Engineer: The target is a helix-turn-helix transcriptional regulator from Amycolatopsis: MTTPSGPDLAAVITLIDEHADKRLSVPELARYARVSVRWLQRRFQEELGVSPNAYIRLTRLRRIHEDLLAGDPEAGCTVEAVTSRWGVRHCGRFAAWYRSHYDELPSATLHRR

The starting design is a 63-residue minibinder: PSLSLEARQELLRVLKERSKKSKVPPREFFVGDYIDVMAAAKKQGFSEEELRQIFEVFKLARQ

Backbone model:
Amino acid sequence: MTTPSGPDLAAVITLIDEHADKRLSVPELARYARVSVRWLQRRFQEELGVSPNAYIRLTRLRRIHEDLLAGDPEAGCTVEAVTSRWGVRHCGRFAAWYRSHYDELPSATLHRR
Amino acid sequence: PSLSLEARQELLRVLKERSKKSKVPPREFFVGDYIDVMAAAKKQGFSEEELRQIFEVFKLARQ
Repeated sequence: MTTPSGPDLAAVITLIDEHADKRLSVPELARYARVSVRWLQRRFQEELGVSPNAYIRLTRLRRIHEDLLAGDPEAGCTVEAVTSRWGVRHCGRFAAWYRSHYDELPSATLHRR
Repeated sequence: PSLSLEARQELLRVLKERSKKSKVPPREFFVGDYIDVMAAAKKQGFSEEELRQIFEVFKLARQ
């Protein structure tokens, strides 16, 4: 039986989940988890098939989707405000990426009842 | 508590069907789907073991 070296990947994922609304970087994540950046990149590639940075970006995408679903455009909620909250630039490239995951543009999610 | 073999097999089947319809690269798609499914499972009160089992199904789906 192989014993994992260093902290459990689940603990690192929890750190991302808790800190996604900040300017979390891969070096900061490595520092919080007391591992090297190389360890993070290897472990994420081995277990999830994506880089740690890609995982952070995907977590933010999901949080934007949740906030757009909960948002009220009549109360002044905008796509730009939601994306800025999560440190994401609202642009055509983001909108295309969002649509590839959710089959609609971010504005459509926000204005859906 | 833990997920039955049947539940894990059904999740795997659904994930692979969703992947076939996606225009997103498979690895990115599976991780995005994983994040969404885990959030829903936590809201429904799934145990730590059930959450680990979901993770293992996602690893199988991307193979």

How does it sit on the target?

Analyst: All structures and binding outcomes here are computed, not measured. The binder's second helix lays Val31, Tyr34 and Ile35 across a patch formed by target Val50, Tyr55, Leu58, Thr59 and Arg62. On the same helix, Arg27 touches target Gly49, Glu28 hydrogen-bonds to target Trp97, and Asp36 and Lys42 form salt bridges with target Arg62 and Asp17, respectively.

Val24, in the preceding loop, rests against target Ser100 and His101. From the third helix, Phe55, Lys59 and the binder's own Arg62 gather around target Glu47 and Leu48.

Engineer: How does E28V in the binder change affinity for the target?

Analyst: It probably lowers it sharply. Glu28 lies against target Leu58 and His101 while bonding to Trp97, and the mutant has no reliable placement. Valine is shorter and its side chain cannot accept a hydrogen bond, so reach and polarity may both matter.

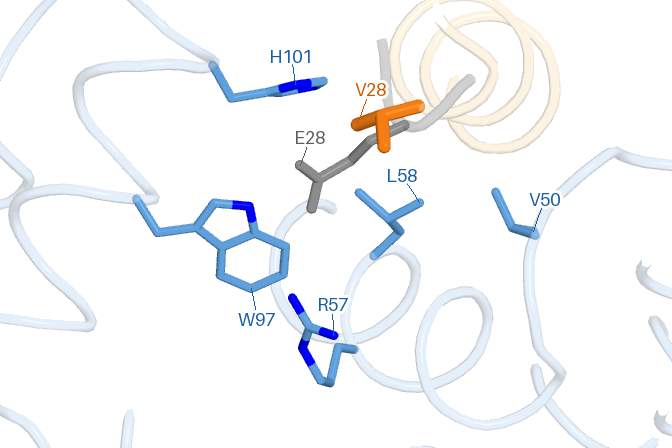
E28V beside target Leu58, Trp97 and His101, with the old side chain gray, the new one orange and target residues blue. These views use one predicted model apiece and draw its polar contacts as dashes; the description keeps to bonds found in a majority of the models.

Engineer: Does R27Y lose or gain affinity relative to the current lead, still the starting design?

Analyst: It is predicted to lose affinity. Arg27 meets a target loop at Gly49, whereas the tyrosine mutant's position is uncertain. A rigid ring may be awkward so close to the target's backbone.

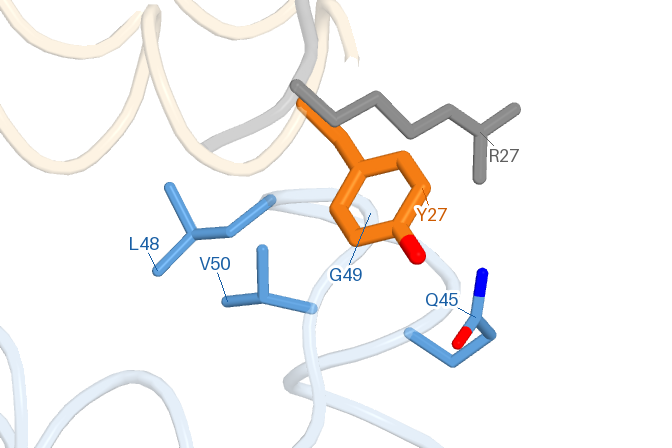
R27Y near target Gln45, Leu48, Gly49 and Val50.

Engineer: Assess whether K59V is likely to gain or lose affinity.

Analyst: Likely to lose it. Lys59 forms a salt bridge with target Glu47, which a short, uncharged valine cannot supply. That is a plausible cause, though no dependable bound structure emerges.

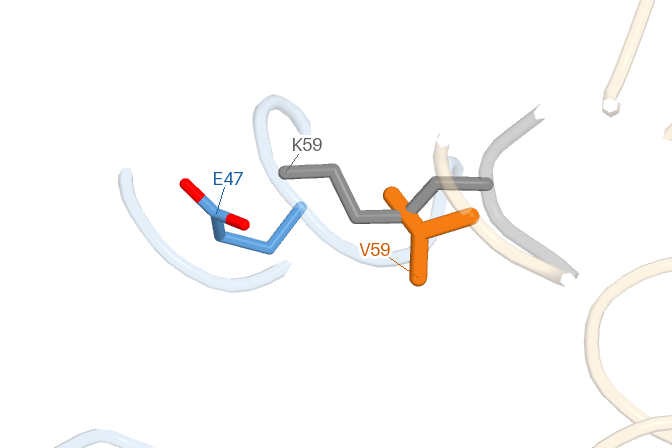
K59V overlaid on the earlier pose, beside target Glu47.

Engineer: What does F55K do to affinity?

Analyst: It probably lowers it greatly. Phe55 nestles against target Leu9, Glu47 and Leu48. The mutant cannot be placed with confidence, but I suspect the leucines make poor neighbors for a charged lysine.

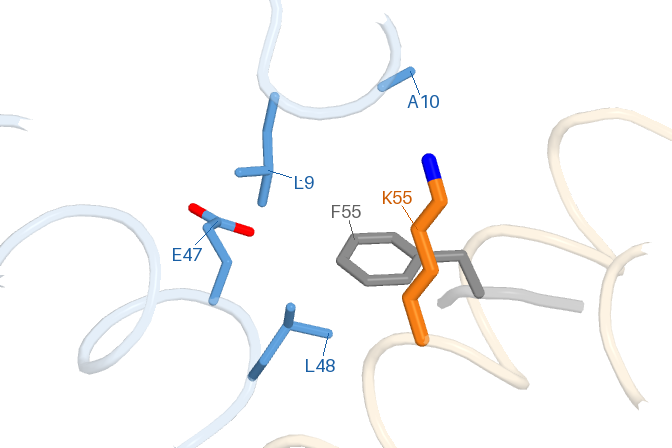
F55K overlaid on the earlier pose, near target Leu9, Glu47 and Leu48.

Engineer: Does R27V lose or gain against the current lead?

Analyst: It gains predicted affinity and becomes the current lead. Valine keeps the contact with target Gly49 and adds Val50, suggesting that a compact side chain fits this loop better than arginine or tyrosine. Binder Arg62 also trades a hydrogen bond to the backbone of target Glu47 for one to Leu48.

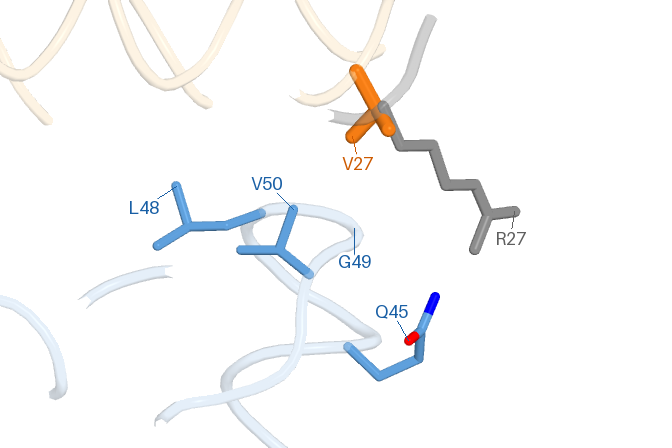
R27V near target Gln45, Leu48, Gly49 and Val50.

Engineer: With R27V carried forward, is V31A likely to gain or lose affinity?

Analyst: Likely to lose a great deal. Val31 sits among target Val50, Tyr55 and Leu58. Alanine presumably leaves that hydrophobic space underfilled, although its own contacts are unclear.

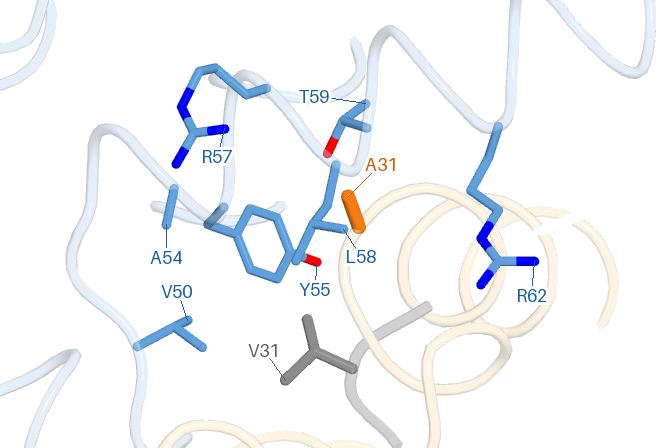
V31A overlaid on the earlier pose, among target Val50, Tyr55 and Leu58.

Engineer: How does F55H change affinity?

Analyst: It probably lowers it steeply. In the current lead, Phe55 touches target Leu9, Ile13 and Leu48, while the mutant finds no convincing arrangement. The more polar histidine may be a poor substitute in these greasy surroundings.

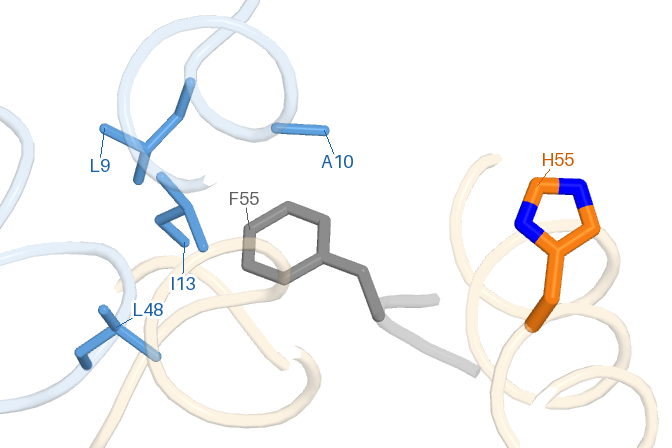
F55H overlaid on the earlier pose, near target Leu9, Ile13 and Leu48.

Engineer: Tell me whether D33A loses or gains affinity.

Analyst: It is predicted to gain substantially, so the current lead becomes R27V/D33A. Asp33 has no lasting contact with the target, and alanine only grazes target Arg62. However, the backbone of binder Gly32 now hydrogen-bonds to that arginine. Elsewhere, binder Tyr34 leaves target Ile13, and binder Arg62 loses its bond to target Leu48.

Alanine favors helices more than aspartate does, so the benefit may come from steadying the second helix.

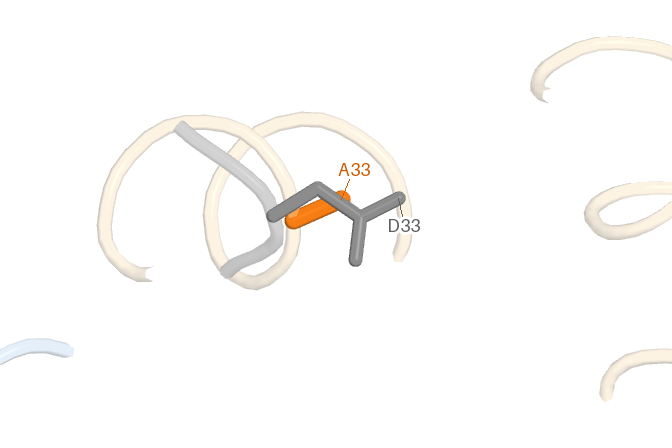
D33A, with no target residue close enough to be drawn.

Engineer: Assess the likely effect of V24Y.

Analyst: Likely a large loss of affinity. Val24 tucks against target Ser100 and His101, but tyrosine makes no consistent contact, and the bond from binder Gly32 to target Arg62 disappears. The ring may be too bulky for this spot.

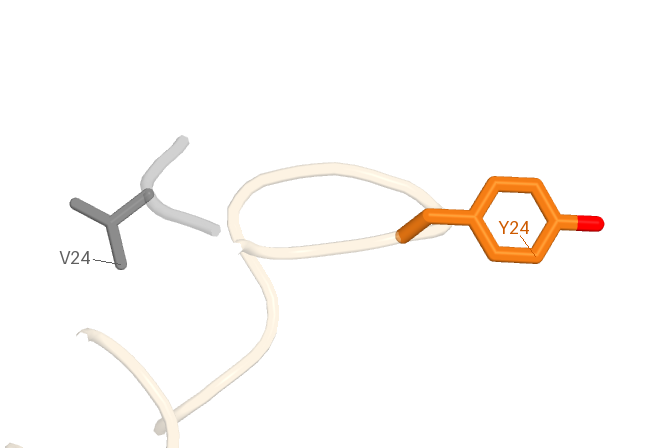
V24Y with the old binder overlaid on the new pose and no target residue near enough to draw.

Engineer: How does F55I affect affinity?

Analyst: It probably lowers it. Phe55 now rests only on target Leu48, and isoleucine fails to hold that contact, though binder Arg62 regains its bond to that leucine's backbone. The shorter, branched side chain may lack a ring's reach.

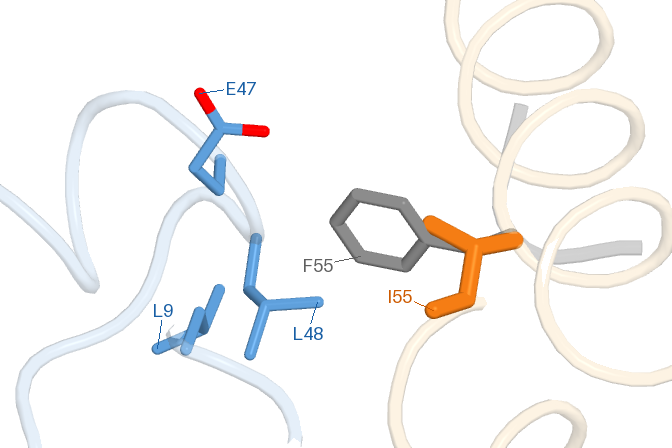
F55I near target Leu9, Glu47 and Leu48.

Engineer: Does Y34E lose or gain affinity?

Analyst: It is predicted to lose heavily. Binder Tyr34 leans on target Tyr55, and the mutant has no trustworthy bound position. Glutamate plausibly suffers because it puts a charge where aromatic side chains meet.

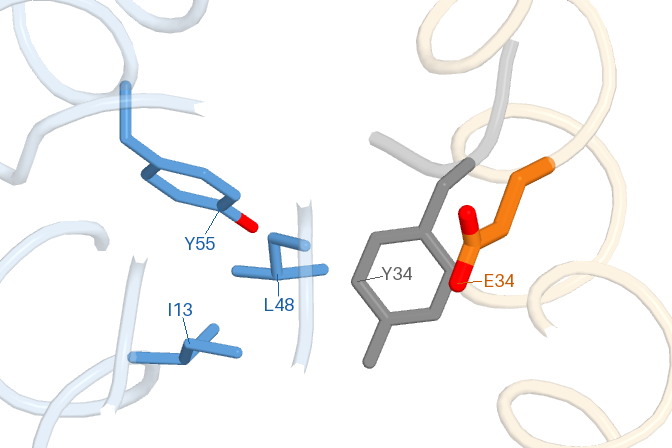
Y34E overlaid on the earlier pose, near target Ile13, Leu48 and Tyr55.

Engineer: Is V24F likely to gain or lose affinity?

Analyst: Likely to lose a lot. Phenylalanine keeps valine's contacts with target Ser100 and His101, and binder Lys23 gains a hydrogen bond to the Ser100 backbone. Yet binder Glu28 loses its bond to target Trp97. As with tyrosine, accommodating a ring here seems to disturb the interface elsewhere.

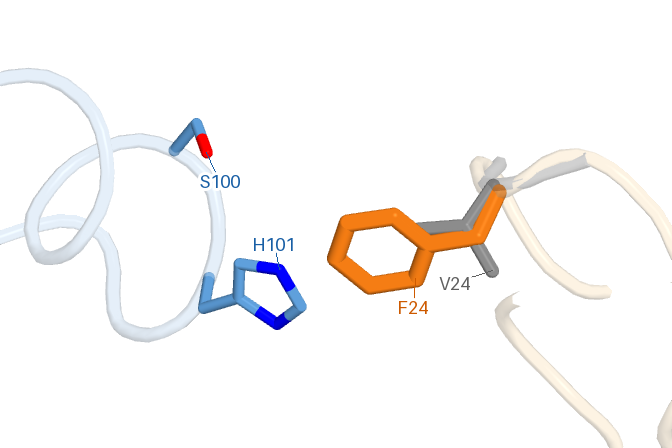
V24F beside target Ser100 and His101, with the old binder overlaid on the new pose.

Engineer: How does Y34V change affinity?

Analyst: It probably lowers it. Where tyrosine lies against target Tyr55, valine merely brushes Ile13, Leu48 and Tyr55. Binder Phe30 picks up target Leu48, while binder Lys42 swaps its salt bridge with target Asp17 for contacts with Thr14 and Glu18. Valine appears too small, though less disruptive than glutamate.

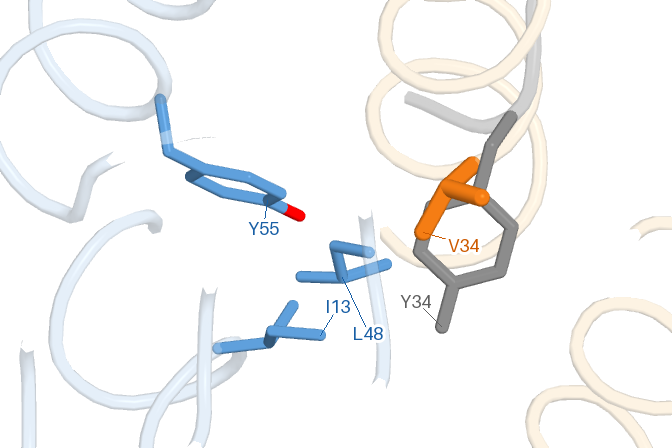
Y34V near target Ile13, Leu48 and Tyr55.

Engineer: Does D36H lose or gain against the current lead?

Analyst: Neither, by prediction, so Asp36 stays. Histidine still touches target Arg62 but replaces the salt bridge with packing and a hydrogen bond to target Tyr102. That arginine also gains a contact with binder Ala39 and loses its bond to Gly32. These exchanges may roughly cancel.

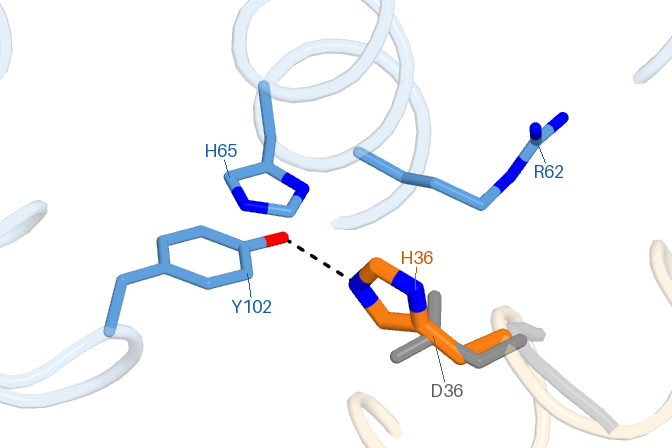
D36H near target Arg62, His65 and Tyr102.

Engineer: Assess F55H on the R27V/D33A background.

Analyst: Likely to gain affinity, making R27V/D33A/F55H the current lead. Phenylalanine's contact with target Leu48 gives way to histidine resting on and hydrogen-bonding to Glu47. Binder Tyr34 now covers Leu48, and binder Lys59 lies against Glu47, although binder Glu56 brings a like charge near that glutamate.

The same mutation fares far worse without D33A. There, phenylalanine also touches target Leu9 and Ile13, so there may be more to lose by replacing it.

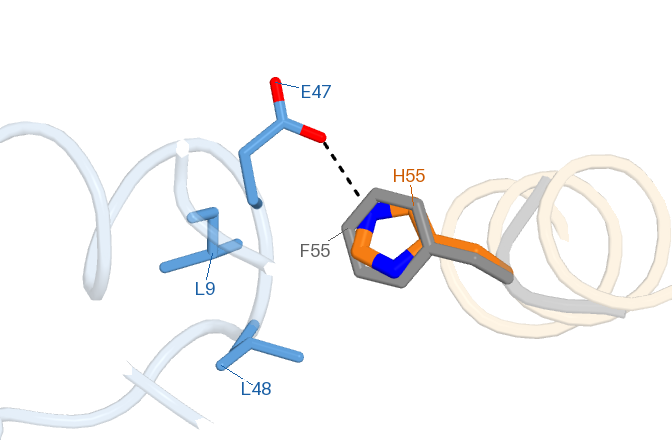
F55H near target Leu9, Glu47 and Leu48.

Engineer: What does V27D do to affinity?

Analyst: It probably leaves it unchanged, and Val27 is kept. Aspartate gives up target Gly49 but retains Val50. Small size seems to count for more here than hydrophobicity.

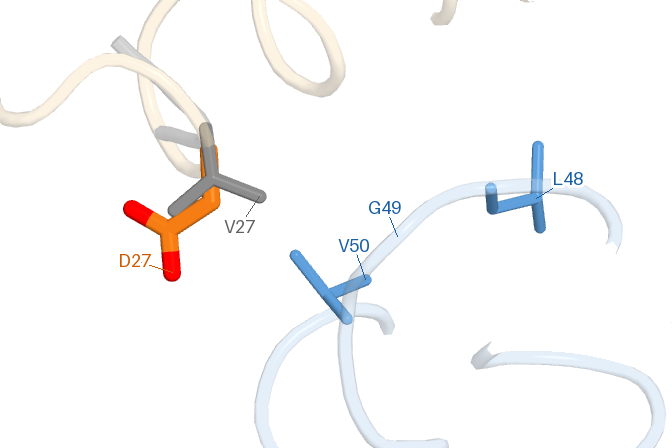
V27D near target Leu48, Gly49 and Val50.

Engineer: Tell me whether I35W loses or gains affinity.

Analyst: It loses predicted affinity. Tryptophan keeps isoleucine's contacts with target Tyr55, Leu58, Thr59 and Arg62 and adds a hydrogen bond to Tyr55, while binder His55 gains one to the backbone of target Glu47. But binder Val27 leaves target Gly49, and binder Tyr34 leaves target Tyr55. The large ring may crowd its neighbors out.

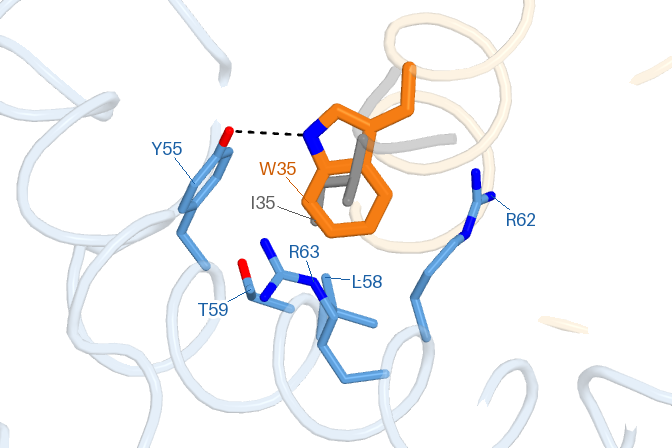
I35W among target Tyr55, Leu58, Thr59 and Arg62.

Engineer: Is K59I likely to gain or lose affinity?

Analyst: Likely to lose it. Lysine lies along target Glu47 and pairs with its charge, whereas isoleucine hardly reaches it. Binder His55 also stops resting on Glu47. Binder Glu56 is no longer near that like charge, but this apparently cannot make up for the salt bridge.

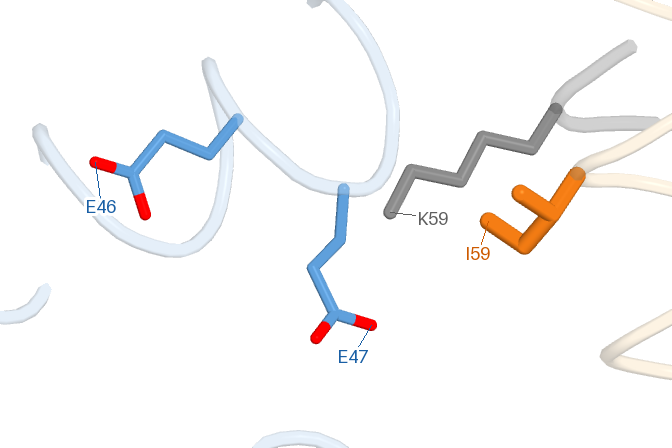
K59I near target Glu46 and Glu47.

Engineer: Which design is best overall?

Analyst: R27V/D33A/F55H, which is predicted to bind far better than the start and has a confidently modelled interface. Its sequence is: PSLSLEARQELLRVLKERSKKSKVPPVEFFVGAYIDVMAAAKKQGFSEEELRQIHEVFKLARQ

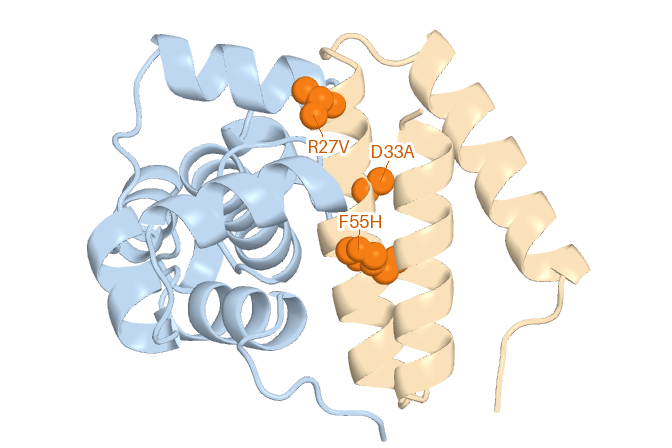
The final complex, with the target pale blue, the binder pale orange and the R27V/D33A/F55H side chains as orange spheres.

Engineer: What does this target want from a binder?

Analyst: The predictions favor a closely fitted hydrophobic center, with binder Val31, Tyr34 and Ile35 around target Tyr55. Avoid shrinking position 31, replacing the ring at 34 with valine or glutamate, or putting tryptophan at 35. Compact side chains do better than aromatic ones at binder positions 24 and 27, and alanine beats aspartate at 33, perhaps by supporting the helix.

Around that center, they favor polar partners: binder Glu28 for target Trp97 and His101, and binder Lys59 for target Glu47. Avoid branched hydrophobic replacements at both. Binder position 36 accepts aspartate or histidine. Position 55 prefers a ring to lysine or isoleucine, with histidine favored over phenylalanine only once Ala33 is present.